Mutations in a minibinder designed against a NifU family SUF protein

A glutamate sat midway along the target strand with which the starting binder paired, flanked by methionine, leucine and tyrosine side chains and close to a helical surface. The target was a SUF system FeS assembly protein of the NifU family from Lactobacillales, possibly a single domain of it, and the binder had 68 residues. All structures and binding outcomes came from computation, and none was measured.

Target sequence: MGLEQLNDLYQMTILDHAQHPRHFGSLAQANYRMELYNPTCGDQLEVQMLVQDGIIQDISFMGTGCSISLASASMMTQTLKGHDLDQAQELIQNFDFLIGGLDDQGQTHSLSLQDQAQLKDATILAGVRKFPARYKCAALAWKASQACLDQHLQDQTQKGSDSSHGHDSTN

Starting binder sequence: GTVYTYRASLQPNPHGRGTLRLLVFARPADDPEAEPIRVAKGIFPVPAARAAETAREAFVPMVHLLEQ

Predicted complex (target, then binder):
């Protein structure tokens, strides 16, 4: 009874996010955009992110996909918006563990109740862990967000180490 | 899962000054005659001089996704 009843409630929340996606649409001020296509199921999502002052100031997504991929993207925008980059990186990794991602040693991880609470509605996708075929659907938007953050981190590292190049060759 | 071969290109974004466009294509490793499929497109606010490192950063999450 218990798990089946929880699954029914989660299905309604997943359908709500898929049918009424939060932050759906283009974000004109975005400085990072990443579109990923999953050829296994045909899901195609683009994340648009405004990263300023070390914070995800705003985030949106567009695209098409199954209910899991659209709901996961909707939940991702609510989870990541407003966090600094270290917090966002931790949330992305925790979500990956939630849905069955593996660590460096090939092991799964359980999240603390505190870590789960920080994922907000996205915690209900924990059921994906039981259905590995759905991992790619659930992960798609979060991987696109990871790519935006990885690129931003690289940009910040280059600016710090490349301070002499623009001055030597310009003006 | 399926193992893929990847090719990436990084070019100035034709629709925006001061941004780069990354395209990543994938093909099943066991089907060299398959038409490559675009699996990623990124738009970033970067100087063109960092093309290779930019492609690597966008590439890793896609590989993890496709081959998970």
């Amino acid at each position: 009874m218990g798990l089946e009843q929880l699954n029914d409630l989660y299905q309604m929340t997943i359908l709500d996010h898929a049918q009424h996606p939060r932050h759906f649409g283009s974000l004109a001020q975005a400085n990072y955009r990443m579109e990923l296509y999953n050829p296994t199921c045909g899901d195609q999502l683009e994340v648009q992110m405004l990263v300023q002052d070390g914070i995800i100031q705003d985030i949106s997504f567009m695209g098409t996909g199954c209910s899991i991929s659209l709901a996961s993207a909707s939940m991702m925008t609510q989870t990541l918006k407003g966090h600094d980059l270290d917090q966002a990186q931790e949330l992305i990794q925790n979500f990956d563990f939630l849905i069955g991602g593996l660590d460096d040693q090939g092991q799964t991880h359980s999240l603390s109740l505190q870590d789960q609470a920080q994922l907000k509605d996205a915690t209900i996708l924990a059921g994906v862990r039981k259905f590995p075929a759905r991992y790619k659907c659930a992960a798609l938007a979060w991987k696109a967000s990871q790519a935006c953050l990885d690129q931003h981190l690289q940009d910040q590292t280059q600016k710090g180490s490349d301070s002499s190049h623009g001055h030597d060759s310009t003006n | 899962g399926t193992v893929y071969t990847y090719r990436a290109s990084l070019q100035p974004n034709p629709h925006g000054r001061g941004t780069l466009r990354l395209l990543v294509f994938a093909r099943p490793a066991d089907d060299p005659e398959a038409e490559p499929i675009r699996v990623a497109k990124g738009i970033f606010p970067v100087p063109a001089a960092r093309a290779a490192e930019t492609a690597r950063e966008a590439f890793v999450p896609m590989v993890h996704l496709l081959e998970q």

The binder's third strand made backbone hydrogen bonds with target Arg33, Glu35 and Tyr37, while its helix lay against target residues from Tyr135 to Gln154. Each variant was made from and compared with the incumbent, the best design up to that point.

Variant 1 was L22E+K41Q. Binder Leu22, on the second strand, grazed target Met34, and Lys41, on the third, paired through its backbone with target Glu35. Swapping these in gave a far weaker predicted binder, with no reliable bound structure. A new charge beside methionine or the loss of a positive charge near Glu35 could have been responsible.

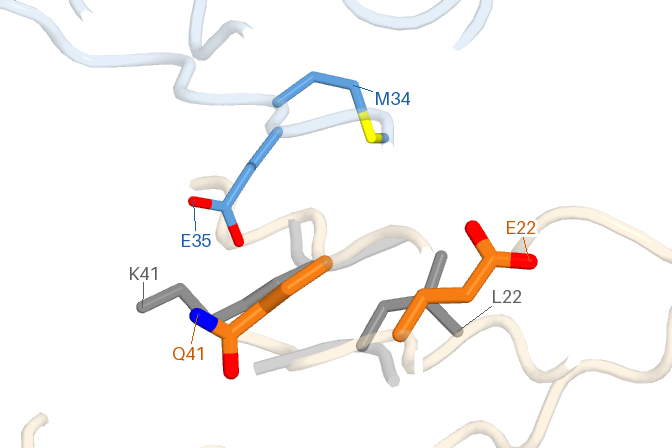
K41Q and L22E, laid onto the earlier pose near target Met34 and Glu35, with old side chains gray, new ones orange and target residues blue. Only one of the repeated predictions is pictured each time, with dashes for its possible hydrogen bonds; the text goes by what most predictions agree on, which may be fewer bonds.

Variant 2 was F44Y, at a third-strand phenylalanine resting against target Tyr32 and Gln151. It was predicted to bind less avidly than the incumbent. Its placement was uncertain, but the only addition was a hydroxyl, which suggested little room or no polar partner at the ring's tip.

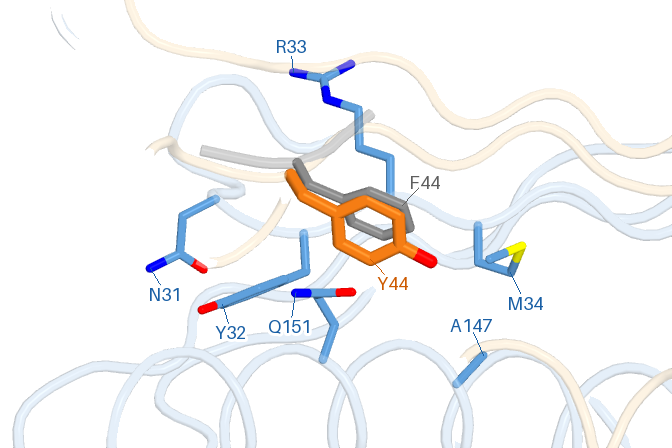
F44Y among target residues including Tyr32, Met34 and Gln151.

Variant 3 was Y4N+K41R. Binder Tyr4, on the first strand, brushed target Pro39 and Thr40, and Lys41 was the backbone partner of target Glu35. With both mutations in place, predicted affinity fell, and no dependable complex emerged. Arginine preserved the charge, so losing the aromatic ring, perhaps a support for the binder's fold, was a plausible but untested cause.

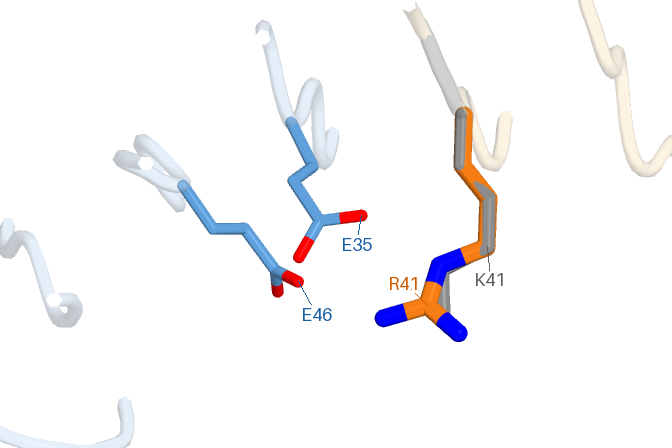
K41R near target Glu35 and Glu46.

Variant 4 was T54I, in the binder helix, where threonine lay against target Gln151 and hydrogen-bonded to it. The swap left a weaker predicted binder whose position could not be established. Isoleucine is larger and has no hydroxyl, so it probably suited this polar patch poorly.

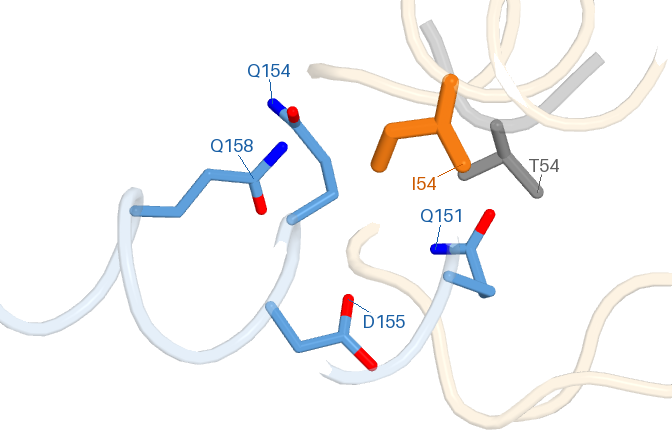
T54I beside target Gln151, Gln154, Asp155 and Gln158.

Variant 5 was Y4M+V39Y+L66Y. Binder Tyr4, Val39 and Leu66 all touched target Pro39, Tyr4 only lightly. Val39 also paired with the backbone of target Tyr37, and Leu66 made a backbone hydrogen bond to target Lys136. This variant was expected to bind far less avidly and had no trustworthy pose. Two new aromatic rings may have crowded the area around Pro39, although no mutation could be blamed individually.

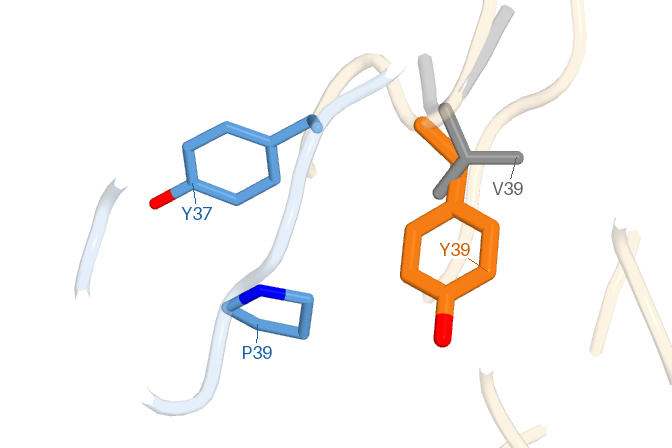
V39Y next to target Tyr37 and Pro39.

Variant 6 was L65H, near the end of the binder helix, where leucine nestled against target Lys136, Leu140 and Lys143. With histidine there, computed affinity fell sharply, and the binding mode was unresolved. A polar ring was probably a poor match for a surface formed by leucine and the hydrocarbon stems of lysines.

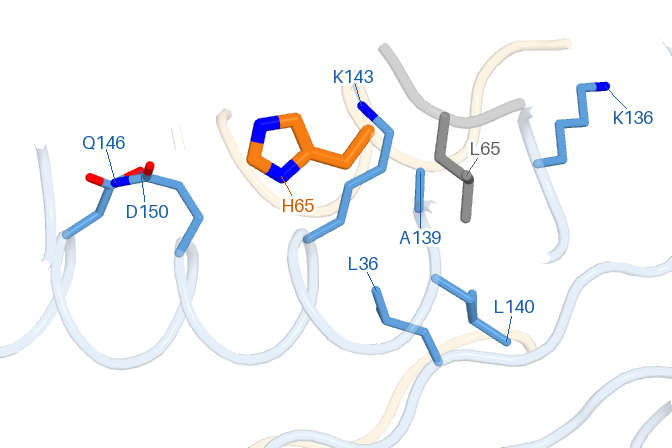
L65H among target residues including Lys136, Leu140 and Lys143.

Variant 7 was A8P+P14A+K41R. Binder Ala8 and Pro14, on the first strand, had no persistent contact with the target, while Lys41 held the backbone of target Glu35. Swapping in all three produced a far stronger predicted binder, which became the incumbent. Arg41 kept the backbone bond and added a salt bridge to Glu35, whereas Pro8 and Ala14 stayed clear of the target.

The binder also shifted. Its Phe44, Pro47 and Ala58 gained contacts with target Cys148, Asp155 and Gln151, respectively, while its Pro61 left target Lys143 and Ala147 and its Met62 left target Leu36. The salt bridge was a reasonable contributor, but K41R had also been present in the unsuccessful variant 3, and the two proline changes may have reshaped the binder. The gain belonged to the combination.

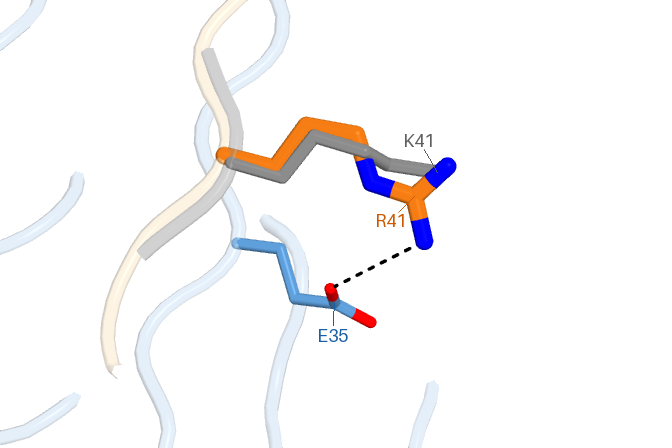
K41R facing target Glu35.

Variant 8 was R38E, at a third-strand arginine that formed a salt bridge with target Glu35. It was predicted to bind much less avidly than the incumbent. Glu38 leaned on target Tyr37 and hydrogen-bonded to it, but the binder moved, separating its Phe44 from target Cys148 and its Pro47 and Arg50 from target Asp155. These distant losses may have outweighed the new local bond.

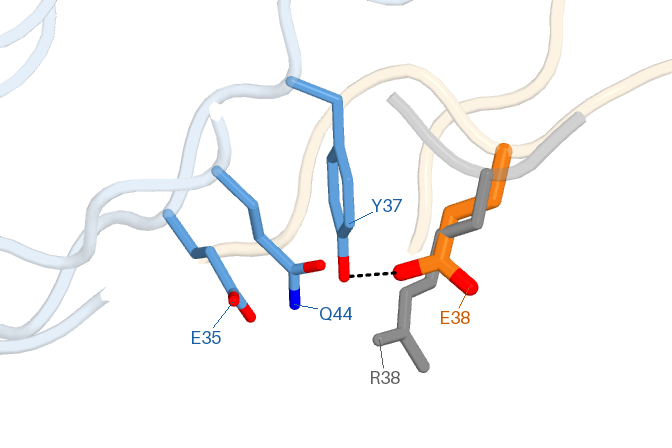
R38E near target Glu35, Tyr37 and Gln44.

Variant 9 was R38D, which put a shorter acid in place of the same salt-bridging arginine. Predicted affinity rose, and this variant became the incumbent. Asp38 only skimmed target Tyr37. In another shift of pose, binder Arg17 formed a salt bridge with target Asp155, despite nearing Lys159, and binder Leu65 settled on target Lys143. Binder Val39, Phe44 and Pro45 lost contact with target Pro39, Cys148 and Asn31, respectively.

Both acids removed the original salt bridge, so charge alone could not explain their opposite outcomes. Side-chain length may have influenced how the binder settled, but the local contacts did not show why.

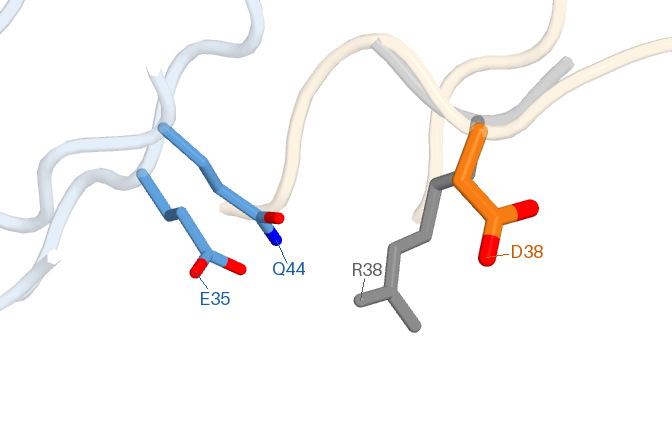
R38D near target Glu35 and Gln44.

Variant 10 was A58E, at a binder helix alanine in light contact with target Gln151 and Gln154. Swapping in glutamate gave a much weaker predicted binder that could not be placed reliably. The larger, charged side chain probably lacked room between the helices and may have been repelled by target Asp150.

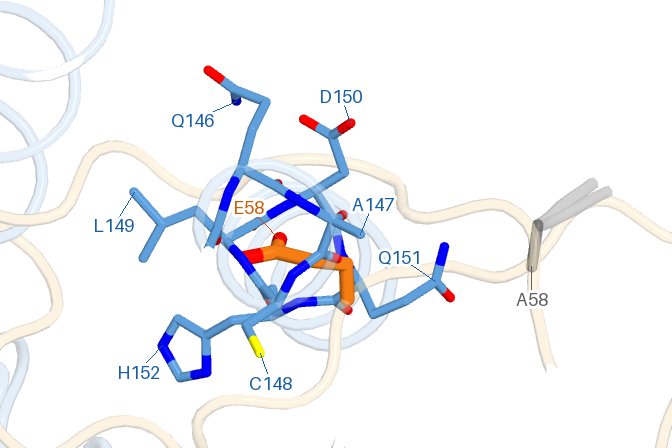
A58E, laid onto the earlier pose beside target residues Ser145 to His152.

Variant 11 was R17A+R41K+I43V. Binder Arg17, on the second strand, bridged to target Asp155, and Arg41 now bridged to both Glu35 and Glu46. Binder Ile43 paired with and rested on target Arg33. The variant was expected to bind less avidly than the incumbent. The backbone bonds survived, but Ala17 lost touch with the target, Lys41 lay against Glu35 without either salt bridge, and Val43 no longer packed against Arg33. The lost charge pairs were a likely cause, though the mutations were not separated.

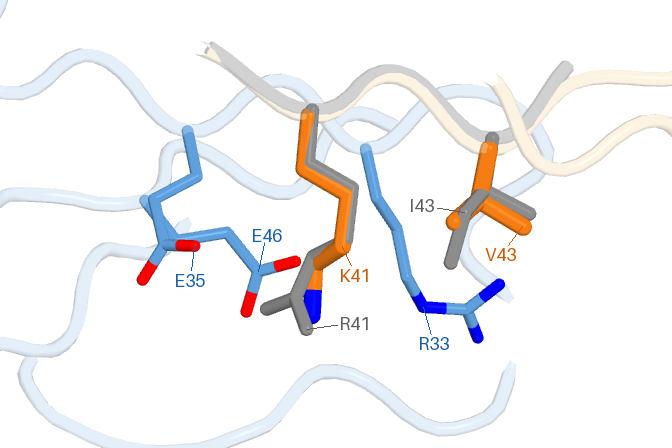
R41K and I43V across from target Arg33, Glu35 and Glu46.

Variant 12 was P47A+P61R. Binder Pro47, at the end of the third strand, lay against target Gln158, and Pro61, in the helix, grazed target Asp150. With these mutations, computed affinity rose, and the variant became the incumbent. Ala47 just reached target Asp155, while Arg61 lay along Asp150 and hydrogen-bonded to Gln151 and Gln154. Binder Arg50 also gained a salt bridge with target Asp162, and binder Met62 met target Met34. A long hydrogen-bond donor appeared to suit this polar, acidic face, and removing proline may have relaxed the helix, but neither mutation was tested alone.

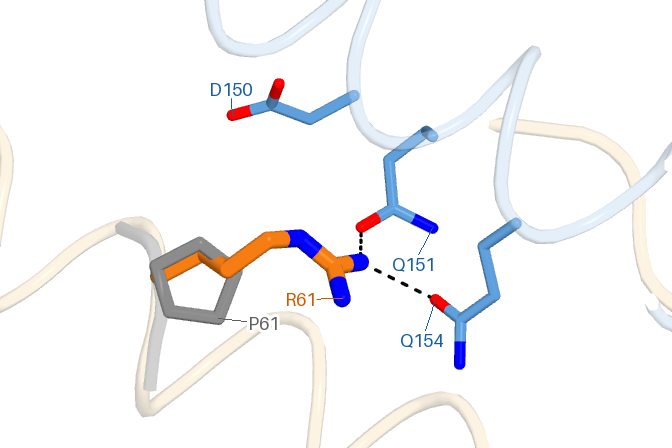
P61R with target Asp150, Gln151 and Gln154.

Variant 13 was P45H+R50K. Binder Pro45, on the third strand, sat against target Tyr32, while the loop residue Arg50 touched target Gln158 and bridged to Asp162. The swap yielded a weaker predicted binder. His45 left Tyr32 for faint contacts with Asn31 and Asp155, and Lys50 retained only Gln158. The binder's Arg17 salt bridge and its Leu65 contact with target Lys143 also disappeared. Proline's fit against the aromatic ring and arginine's longer reach may both have mattered.

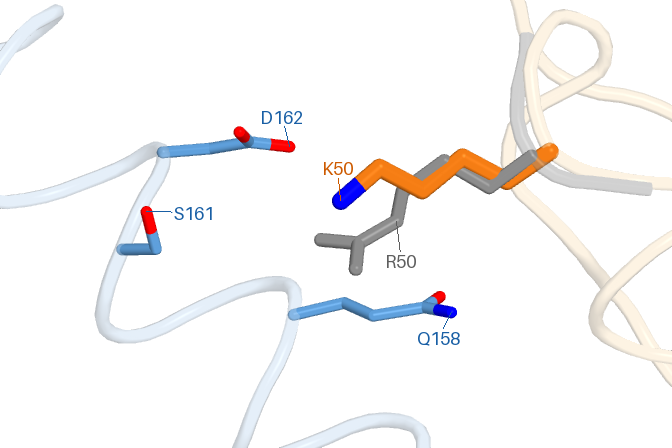
R50K near target Gln158, Ser161 and Asp162.

Variant 14 was V3E+A40G+G42A. Binder Val3, on the first strand, made no lasting target contact, while Ala40 and Gly42, on the third, lightly touched the target strand between Arg33 and Leu36. The variant was predicted to bind less avidly. Glu3 stayed off the target, Gly40 only brushed Glu35, and Ala42 pressed on target Met34, which lost its contact with binder Met62. The added methyl may have displaced Met62, or the new glycine may have loosened the strand.

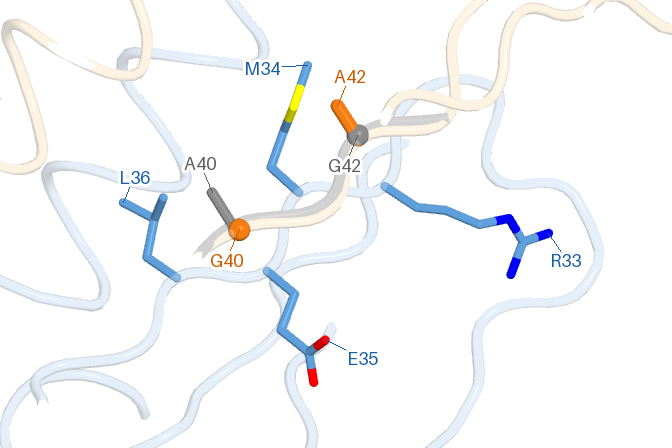
G42A and A40G along target Arg33, Met34, Glu35 and Leu36.

Variant 15 was F44I+P45N. Binder Phe44 was set among target Tyr32, Met34 and Gln151, and Pro45 also rested on Tyr32. With both replaced, predicted affinity dropped steeply, and no credible complex was obtained. Losing the two rings probably dismantled this nonpolar cluster, consistent with the earlier variants altered at either position.

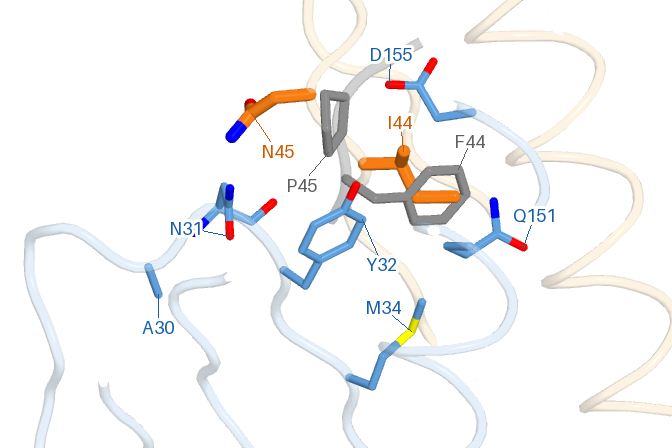
F44I and P45N, laid onto the earlier pose near target Tyr32, Met34 and Gln151.

Variant 16 was I43R, at the isoleucine that paired with and lay against target Arg33. Swapping in arginine left predicted binding about level with the incumbent, which was retained. Arg43 kept both the backbone bond and the side-chain contact, despite bringing like charges together. Its hydrocarbon stem probably stood in for isoleucine.

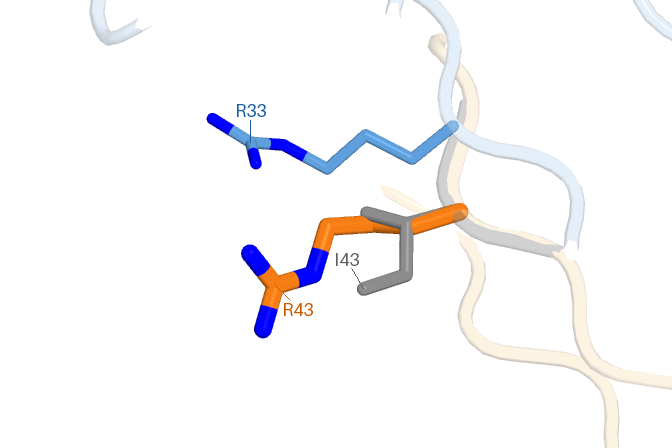
I43R beside target Arg33.

The best design overall was variant 12, carrying A8P+P14A+R38D+K41R+P47A+P61R. It was predicted to bind far more strongly than the starting design, and its interface was modelled with confidence.

Final binder sequence: GTVYTYRPSLQPNAHGRGTLRLLVFARPADDPEAEPIDVARGIFPVAAARAAETAREAFVRMVHLLEQ

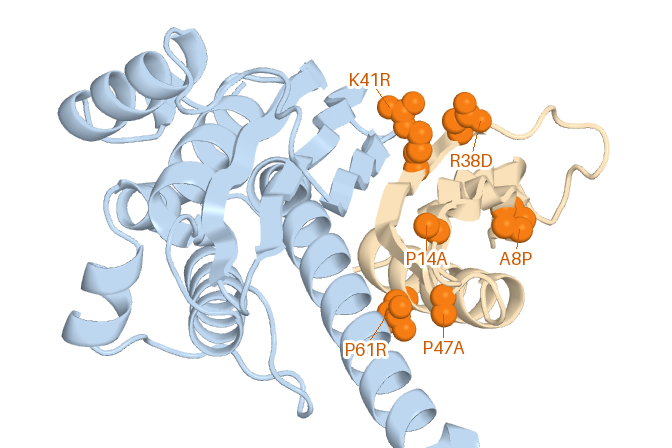
The final complex, with the target pale blue, the binder pale orange and side chains that differ from the start as orange spheres.

The predictions favored a binder strand paired with target Tyr37, Glu35 and Arg33 through positions 39, 41 and 43, with isoleucine or arginine acceptable at 43. They favored nonpolar packing from binder Phe44 and Pro45 around target Tyr32, Met62 on Met34, Leu65 on Lys143, Gln146 and Ala147, and Leu66 on Leu36. Arginines suited the acidic and polar patches: binder position 41 at target Glu35 and Glu46, 17 at Asp155, 50 at Asp162, and 61 at Asp150, Gln151 and Gln154, although each was tested only alongside other mutations. Binder Thr54 and Glu57 supplied further hydrogen bonds to target Gln158 and Gln154.

The models preferred aspartate to arginine at binder position 38 and strongly disfavored glutamate there. They also argued against tyrosine at 44, isoleucine at 54, glutamate at 58 and histidine at 65, and, less directly, against shortening the interface arginines to lysine or adding bulk at 39, 42 and 66.